Editing a minibinder against RNA polymerase sigma-70

The target is RNA polymerase subunit sigma-70 from Planctomycetota, possibly a single domain of it: MNESETKHVSEKVSDSELLQRYRRGDEQAFREIVSRYKNPLYAFLRRFVNHEDAVEDVFQETFLQLYVSQDSFDTSRPLRPWLFTIAANKAKDALRKMQRQSSMGMGAMADAGDFSVDEVVNILTSYETTPDDEVSAEETARRVRQVVTEMPDNLRGILVLAYFEQFSYKHMAEILSIPIGTVKSRLHTAVVHFMKKWKAANSGAE

The starting design is a 68-residue minibinder with three helices: MKKEREFLFKALKKLVEIINNSDDDELQGKAFRLLFNVLIALLSGGVGAEEIEEEYEKIVEEYEEEEE

Predicted structure:
Amino acid sequence: MNESETKHVSEKVSDSELLQRYRRGDEQAFREIVSRYKNPLYAFLRRFVNHEDAVEDVFQETFLQLYVSQDSFDTSRPLRPWLFTIAANKAKDALRKMQRQSSMGMGAMADAGDFSVDEVVNILTSYETTPDDEVSAEETARRVRQVVTEMPDNLRGILVLAYFEQFSYKHMAEILSIPIGTVKSRLHTAVVHFMKKWKAANSGAE
Amino acid sequence: MKKEREFLFKALKKLVEIINNSDDDELQGKAFRLLFNVLIALLSGGVGAEEIEEEYEKIVEEYEEEEE
């Protein structure tokens, strides 16, 4: 099941080929690109912005930008990092607007909860080697969500791009418009921060 | 238990090695995913976060010095 799904999605038609088909007038090729990326981009935006109304606006603007700008995109480059770069930039603009408007209450919005955190915990717990932890899986999910939600935005963004989206250092640097060395140091800090928050949450659970 | 912890720490070191030495974007991204899975497995298996942090920082510092 899982291996067949992965192979079929990855091997059928490349993004580059879909864009070239679309440029030749195949409207269905553009819809396939949208279908391929709508869920990953939406999940990314929910985690990055953590505000439902802004997520919908940024999501729509991202695909509008793709529609308007795809003919200038260099198809020798991977489309996915480019799309996430667009989404990240528009998400940053939305966050700046929200910070100006709600400089007194932005922290509360960051705690709005997130299904993506629960998805992370489910995937991570499938890697467990000890069956005795099954009863605590729901408590573990809550603690992981709490830890990720409490991380500073720049550290959370790096973690989301590395873990959920599996971007390389190079692509994360491109998406976030920061030097690759900054990506590496922020990822290191994010990992350490995650573990320290995890420890504090477990200590409080006694 | 001790064997599992030793395996997971060896895996952690290998994944950091792949992350810093690979030019393959897809492999590096998969290695990031597996890295976090290993960290959570260690944490869920009862390894102290301080022990994991020390080993992780030691490994990462080795590769940060190479970036100078």
């Amino acid at each position: 099941m899982n291996e067949s799904e992965t192979k079929h999605v990855s091997e059928k038609v490349s993004d580059s080929e879909l864009l070239q088909r679309y440029r030749r007038g195949d409207e269905q090729a553009f819809r396939e690109i949208v279908s391929r990326y709508k869920n990953p981009l939406y999940a990314f935006l929910r985690r990055f912005v953590n505000h439902e109304d802004a997520v919908e606006d940024v999501f729509q603007e991202t695909f509008l930008q793709l529609y308007v700008s795809q003919d200038s995109f260099d198809t020798s480059r991977p489309l996915r990092p480019w799309l996430f770069t667009i989404a990240a930039n528009k998400a940053k603009d939305a966050l700046r607007k929200m910070q100006r408007q709600s400089s007194m209450g932005m922290g509360a919005m960051a705690d709005a909860g997130d299904f993506s955190v629960d998805e992370v915990v489910n995937i991570l717990t499938s890697y467990e080697t000890t069956p005795d932890d099954e009863v605590s899986a729901e408590e573990t999910a809550r603690r992981v969500r709490q830890v990720v939600t409490e991380m500073p935005d720049n550290l959370r963004g790096i973690l989301v791009l590395a873990y959920f989206e599996q971007f390389s250092y190079k692509h994360m640097a491109e998406i976030l418009s920061i030097p690759i060395g900054t990506v590496k140091s922020r990822l290191h800090t994010a990992v350490v921060h995650f573990m320290k928050k995890w420890k504090a949450a477990n200590s409080g659970a006694e | 238990m001790k064997k599992e912890r030793e395996f997971l720490f060896k895996a952690l070191k290998k994944l950091v090695e792949i992350i810093n030495n690979s030019d393959d974007d897809e492999l590096q991204g998969k290695a990031f995913r597996l890295l976090f899975n290993v960290l959570i497995a260690l944490l869920s298996g009862g390894v102290g976060a301080e022990e994991i942090e020390e080993e992780y920082e030691k490994i990462v510092e080795e590769y940060e010095e190479e970036e100078e």

Binder helix 2 initially lays F32, F36, I40 and L43 along a largely hydrophobic target surface that includes L159, Y163, L187, F194 and W198. Binder D25 and Q28 meet a more polar patch around target S168 and Y169, while helix 3 runs beside target H188 to K199. Throughout, residues numbered above 100 are the target's and the rest are the binder's.

All structures and outcomes here come from computer prediction, with nothing measured in the lab. Each variant is built on, and compared with, the best design so far, called the template.

1. E50D leaves predicted binding about the same. On helix 3, E50 forms a salt bridge with target K199, whereas the shorter aspartate finds no lasting partner. The binder moves, bringing L34 against V121, so the bridge appears either dispensable or easily compensated. E50 stays.

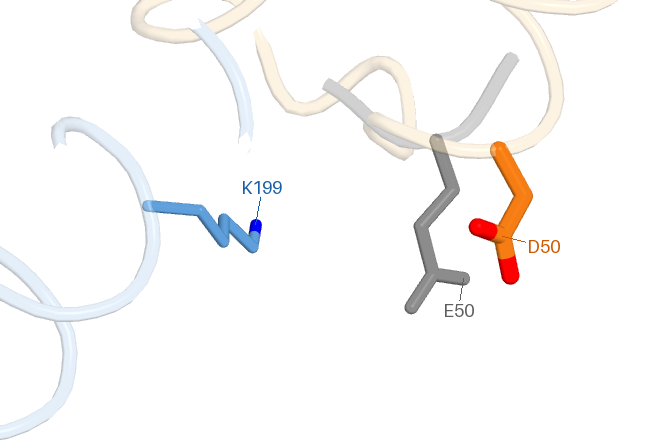
E50D beside target K199, with the old side chain in gray, the new one in orange and the target residue in blue. Dashes in these pictures mark polar contacts in a single prediction; the text follows the consensus of the predictions, so the two can differ.

2. With F32Y, predicted binding is far weaker. F32 on helix 2 nestles among target A162, S168, Y169, M172 and L187, but the tyrosine variant cannot be placed reliably. Tyrosine adds only a hydroxyl, which suggests that this pocket lacks the room or the hydrogen-bond partner to bury one.

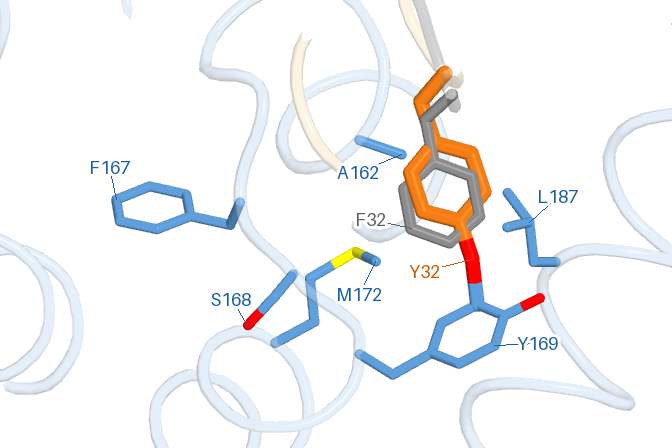
F32Y among target A162, F167, S168, Y169, M172 and L187.

3. L43V weakens predicted binding. Late in helix 2, leucine rests against target M195 and W198. Valine keeps those neighbours and adds K199, so the contacts alone do not explain the loss. Its shorter, beta-branched side chain may fill the space less well or suit the helix less.

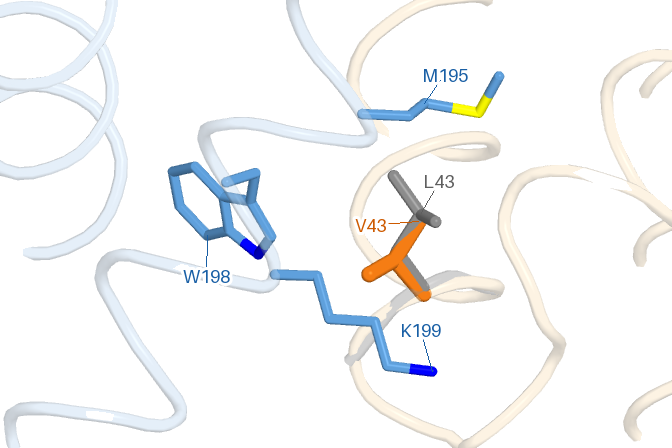
L43V with target M195, W198 and K199, the old binder overlaid on the new pose.

4. N37D makes predicted binding stronger. The helix 2 asparagine hydrogen-bonds to target Y163, which the similarly sized but negative aspartate only grazes. As the binder resettles, D25 gains a hydrogen bond to H171 and V38 meets L124, so the benefit may lie in the overall fit. N37D joins the template.

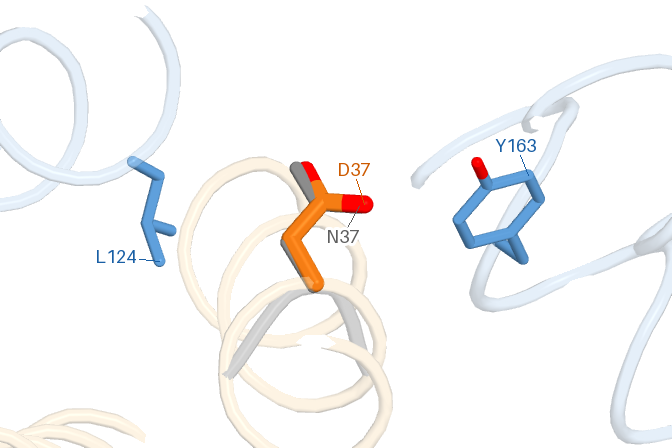
N37D with target L124 and Y163, the old binder overlaid on the new pose.

5. F7M/E26H/L34P has little effect on predicted binding. On helix 1, M7 trades phenylalanine's contacts with target V120 and I123 for a brush with S126. On helix 2, position 26 stays out of the interface, while P34 sits against L124, which leucine only skimmed. R33 switches its hydrogen bonding from the Y163 side chain to the backbone of Y163 and F164. Proline usually strains a helix, yet this combination tolerates it. None of the edits is kept.

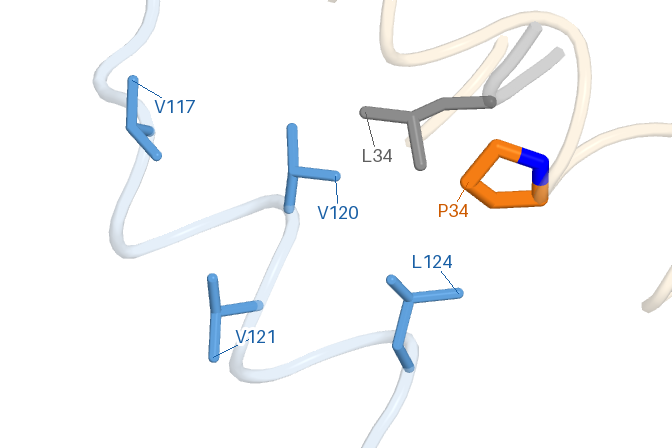
L34P near target V117, V120, V121 and L124.

6. After N20D, predicted binding is essentially unchanged. N20 on helix 1 lies at the fringe of target Y169 and K184, and aspartate retains only a faint contact with Y169. The added charge seems to matter little at such a loose edge, and the template keeps N20.

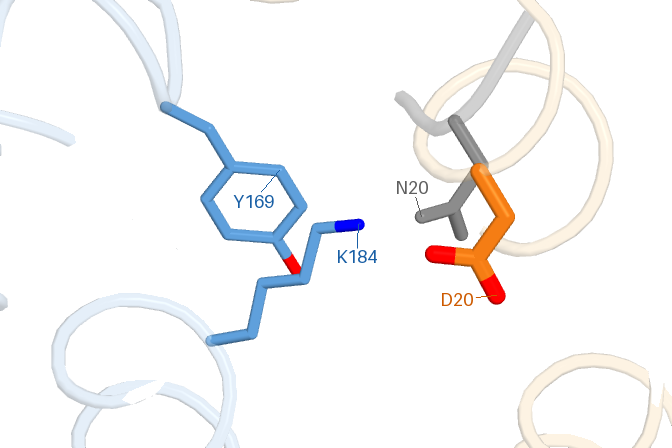
N20D beside target Y169 and K184.

7. D25A/Q28L/A41L gives much weaker predicted binding. Early in helix 2, D25 hydrogen-bonds to target S168 and H171 and pairs with the charge of K170, while Q28 hydrogen-bonds to the Y169 backbone. A25 and L28 remain near this patch, but their side chains cannot make those bonds. Farther along, L41 loses alanine's light contact with Y127. Stripping the polar network is a plausible cause, though the edits cannot be separated.

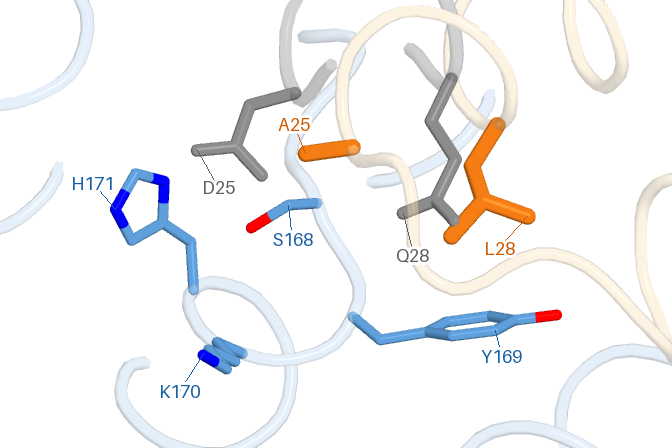
D25A and Q28L with target S168, Y169, K170 and H171.

8. For D25Y/F36A/I40V, predicted binding is far weaker. Y25 lies against target Y169, K170 and I180 and makes a backbone hydrogen bond, but gives up the salt bridge. F36 spans L159, Y163, V191 and F194, of which alanine reaches only Y163. I40 contacts T140, F194 and W198, whereas valine merely skims T140 and V144. Losing so much hydrophobic bulk from helix 2 probably contributes.

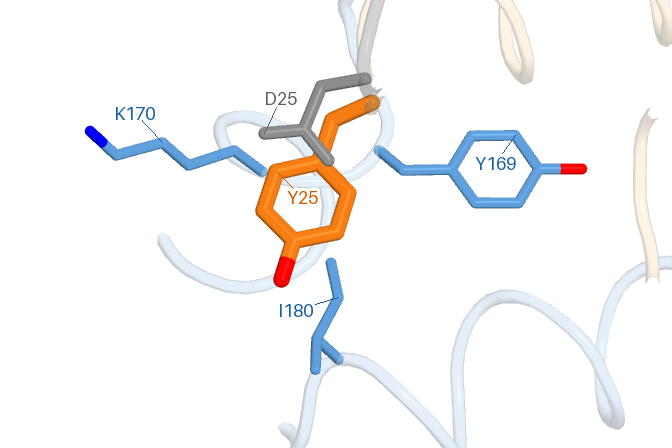
D25Y with target Y169, K170 and I180, the old binder overlaid on the new pose.

9. F7W makes no clear difference to predicted binding. The helix 1 phenylalanine leans on target V120 and I123, while the larger tryptophan finds no consistent contact. The binder also moves, losing the hydrogen bonds from D25 to H171 and from R33 to Y163. These contacts appear expendable in this arrangement. F7 stays.

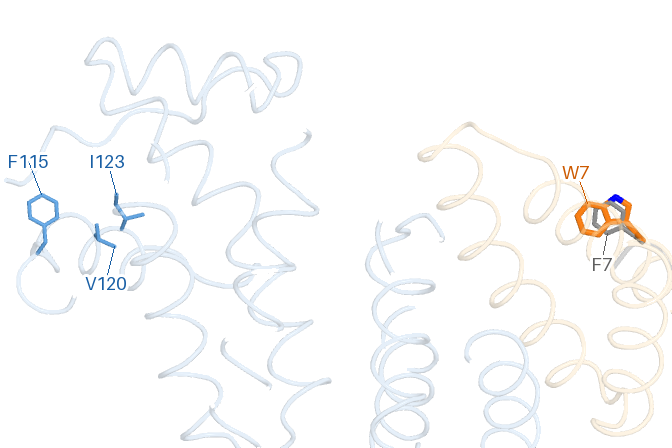
F7W near target F115, V120 and I123.

10. I40L/S44A/E53A results in weaker predicted binding. On helix 2, L40 keeps target F194 but exchanges T140 and W198 for L124, and A44 meets E128 where serine grazed W198. On helix 3, position 53 moves from V192 to M195. New hydrogen bonds from D37 to Y163 and Y56 to H188 do not rescue the variant. Side-chain shape at 40 may matter, but either alanine could also be responsible.

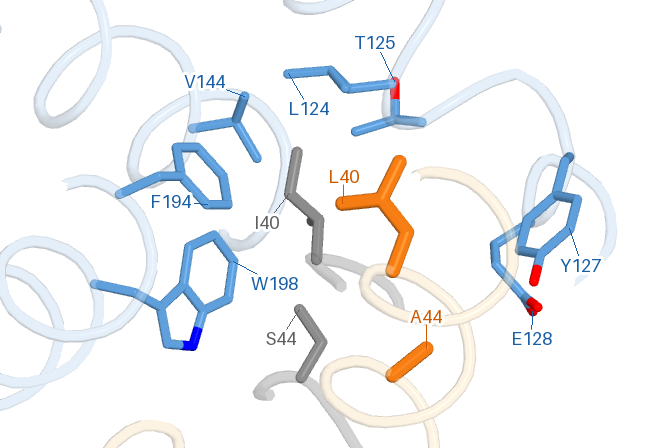
I40L and S44A with target residues including L124, E128, F194 and W198.

11. With F7V/F36Y/I40T, predicted binding becomes much weaker. V7 loses touch with target V120 and I123. In the middle of helix 2, Y36 retains only Y163, and T40 no longer holds any target residue. Both helix 2 edits bring hydroxyls to a greasy surface, where burying them is likely costly, although neither is tested alone.

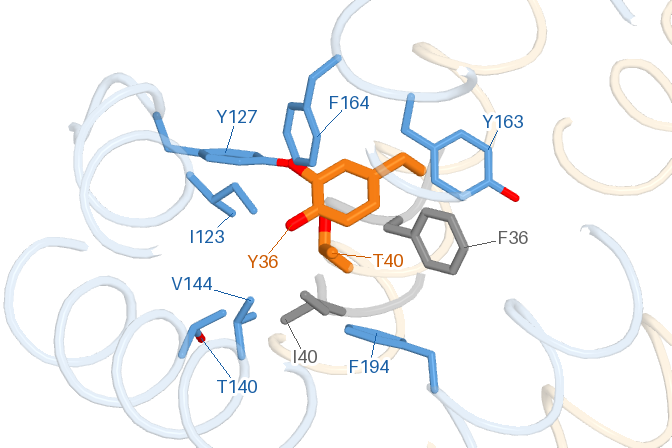
F36Y and I40T with target residues including T140, V144, Y163 and F194.

12. E57K strengthens predicted binding. The helix 3 glutamate lies against target H188, whereas lysine just brushes V192. The binder adjusts so that Y56 hydrogen-bonds to H188, while the D25 bond to H171 and the V38 contact with L124 disappear. That Y56 bond also occurs in variants that bring no gain, so it is an incomplete explanation. Reversing a charge on this very acidic helix may help. E57K is carried forward.

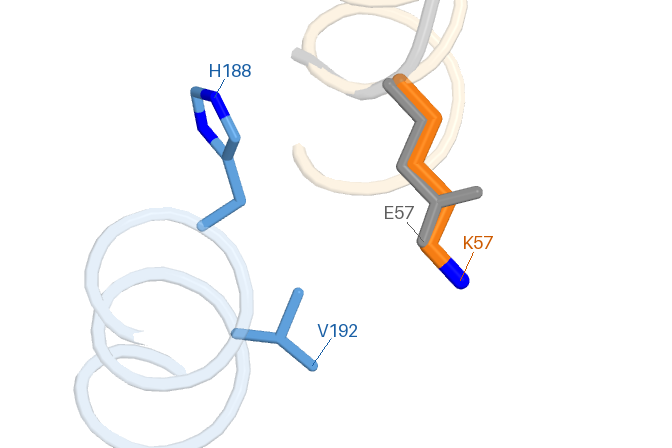
E57K beside target H188 and V192.

13. D25E/K30G/L43E sharply weakens predicted binding. The longer E25 hydrogen-bonds to target H171 but loses the S168 hydrogen bond and K170 salt bridge. G30, like lysine, only grazes Q166, though glycine may loosen helix 2. E43 hydrogen-bonds to W198 and N202 but abandons M195, putting a charge where leucine made hydrophobic contact. Any of these changes could contribute.

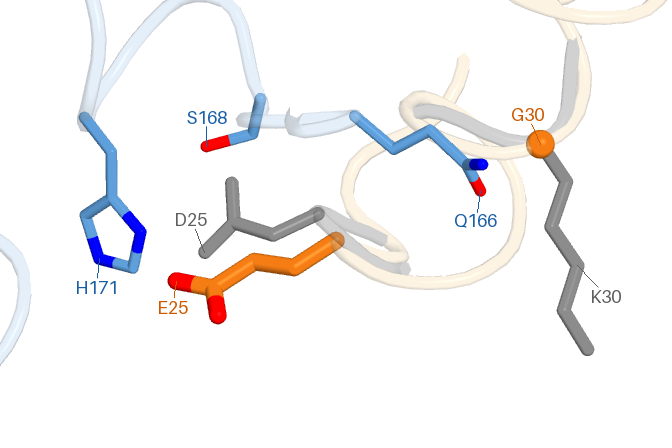
D25E and K30G with target Q166, S168 and H171, the old binder overlaid on the new pose.

14. E54K/I59L/E67A leaves predicted binding roughly level. All sit on helix 3, where positions 54 and 59 have no regular target partner before or after. A67 removes a salt bridge to target K184, while I40 gains contact with T140. A bridge so near the chain's end may be worth little. The template is unchanged.

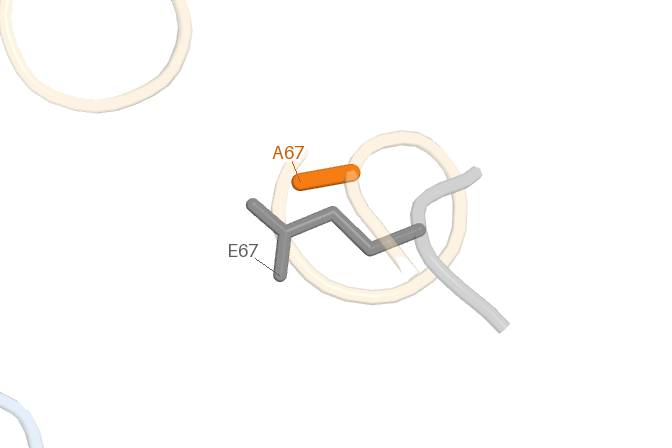
E67A, with the old binder overlaid on the new pose and no target residue close enough to draw.

15. F32D/R33M/F36I makes predicted binding far weaker. In the template, the two helix 2 rings cover a surface including target L159, A162, L187 and F194, and R33 hydrogen-bonds to the Y163 backbone. The variant has no dependable placement, so its contacts are unknown. A charge in the F32 pocket, a smaller side chain at 36 and the loss of arginine are all plausible costs.

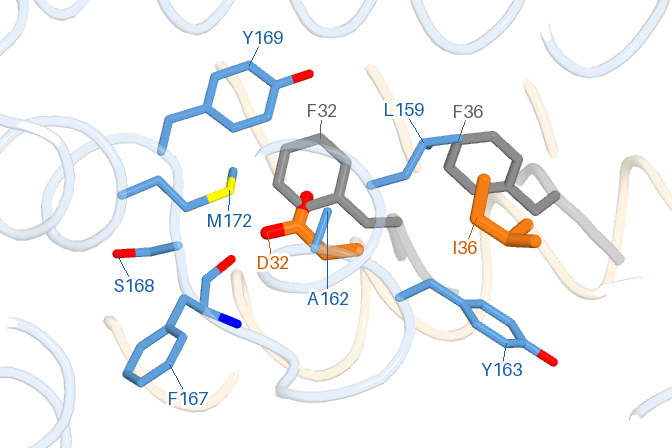
F32D and F36I with target residues including L159, A162, Y163, Y169 and M172.

16. Q28A/G29S/E53I yields stronger predicted binding. On helix 2, A28 gives up glutamine's hydrogen bond to the target Y169 backbone. S29 now bonds to that backbone and rests against Y169, where glycine only skimmed A162, Q166 and F167. On helix 3, I53 loses glutamate's contact with V192. The binder adopts a different pose, with helix 1 lying along target F115 to L124. Moving the polar anchor by one residue may encourage this, but no single edit can take the credit. All three enter the template.

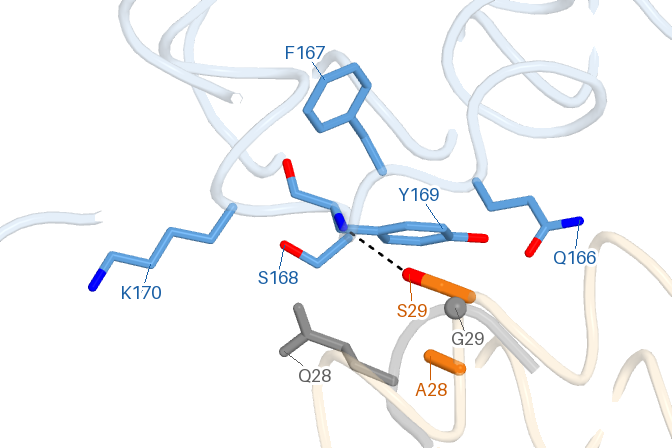
G29S and Q28A with target Q166, F167, S168, Y169 and K170.

17. With L27E, predicted binding is weaker. Neither side chain at this helix 2 position has a persistent target contact, so the effect looks indirect. The binder moves, and on helix 1, F9 loses target V121 and L124 while L12 loses V120. New contacts with Y169 and an E50 salt bridge to K199 do not compensate. Leucine may help hold the binder's own helices in place, and it stays.

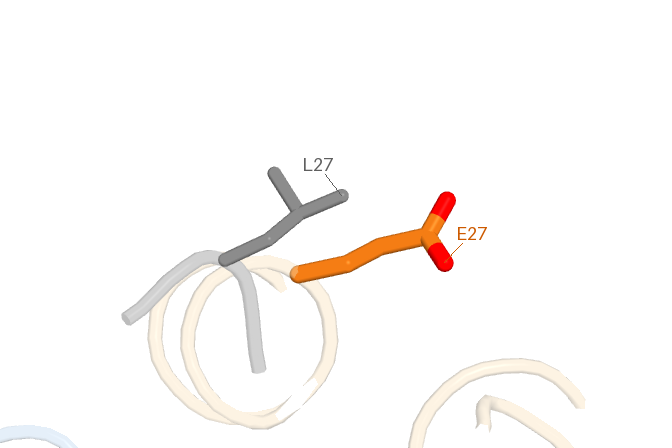
L27E, with no target residue close enough to draw.

The best design is variant 16, which carries Q28A/G29S/N37D/E53I/E57K. Its predicted binding is far stronger than the starting design's, and its interface is modelled with confidence.

Its sequence is: MKKEREFLFKALKKLVEIINNSDDDELASKAFRLLFDVLIALLSGGVGAEEIIEEYKKIVEEYEEEEE

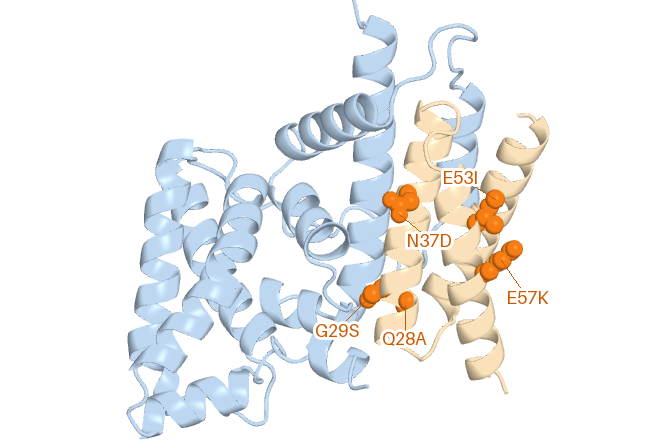
The final complex, with the target in pale blue, the binder in pale orange and side chains that differ from the start as orange spheres.

Against this target, the predictions favor a hydrophobic face on binder helix 2. Phenylalanine at 32 sits among target F115, L159, A162, L187 and V191, and phenylalanine at 36 covers L159, Y163 and F194. Isoleucine at 40 meets V144, and leucine at 43 reaches L124, Y127 and W198. Single edits support the choices at 32 and 43, while the evidence for 36 and 40 comes from combinations.

They also favor small polar anchors beside that face: D25 and S29 for the target's S168 to K170 stretch, and D37, which hydrogen-bonds to Y163 in the final pose. On helix 1, nonpolar F9, L12, V16 and I19 extend the interface over target F115 to L124. Lysine is preferred to glutamate at 57, even though helix 3 ends up outside the main interface.

The changes to avoid, by these predictions, are a hydroxyl at 32, valine at 43 and glutamate at 27. Combinations that shrink the hydrophobic face, make it polar or replace D25 also fare poorly. Outlying salt bridges from helix 3 appear to matter much less than a close hydrophobic fit with hydrogen bonds along its edge.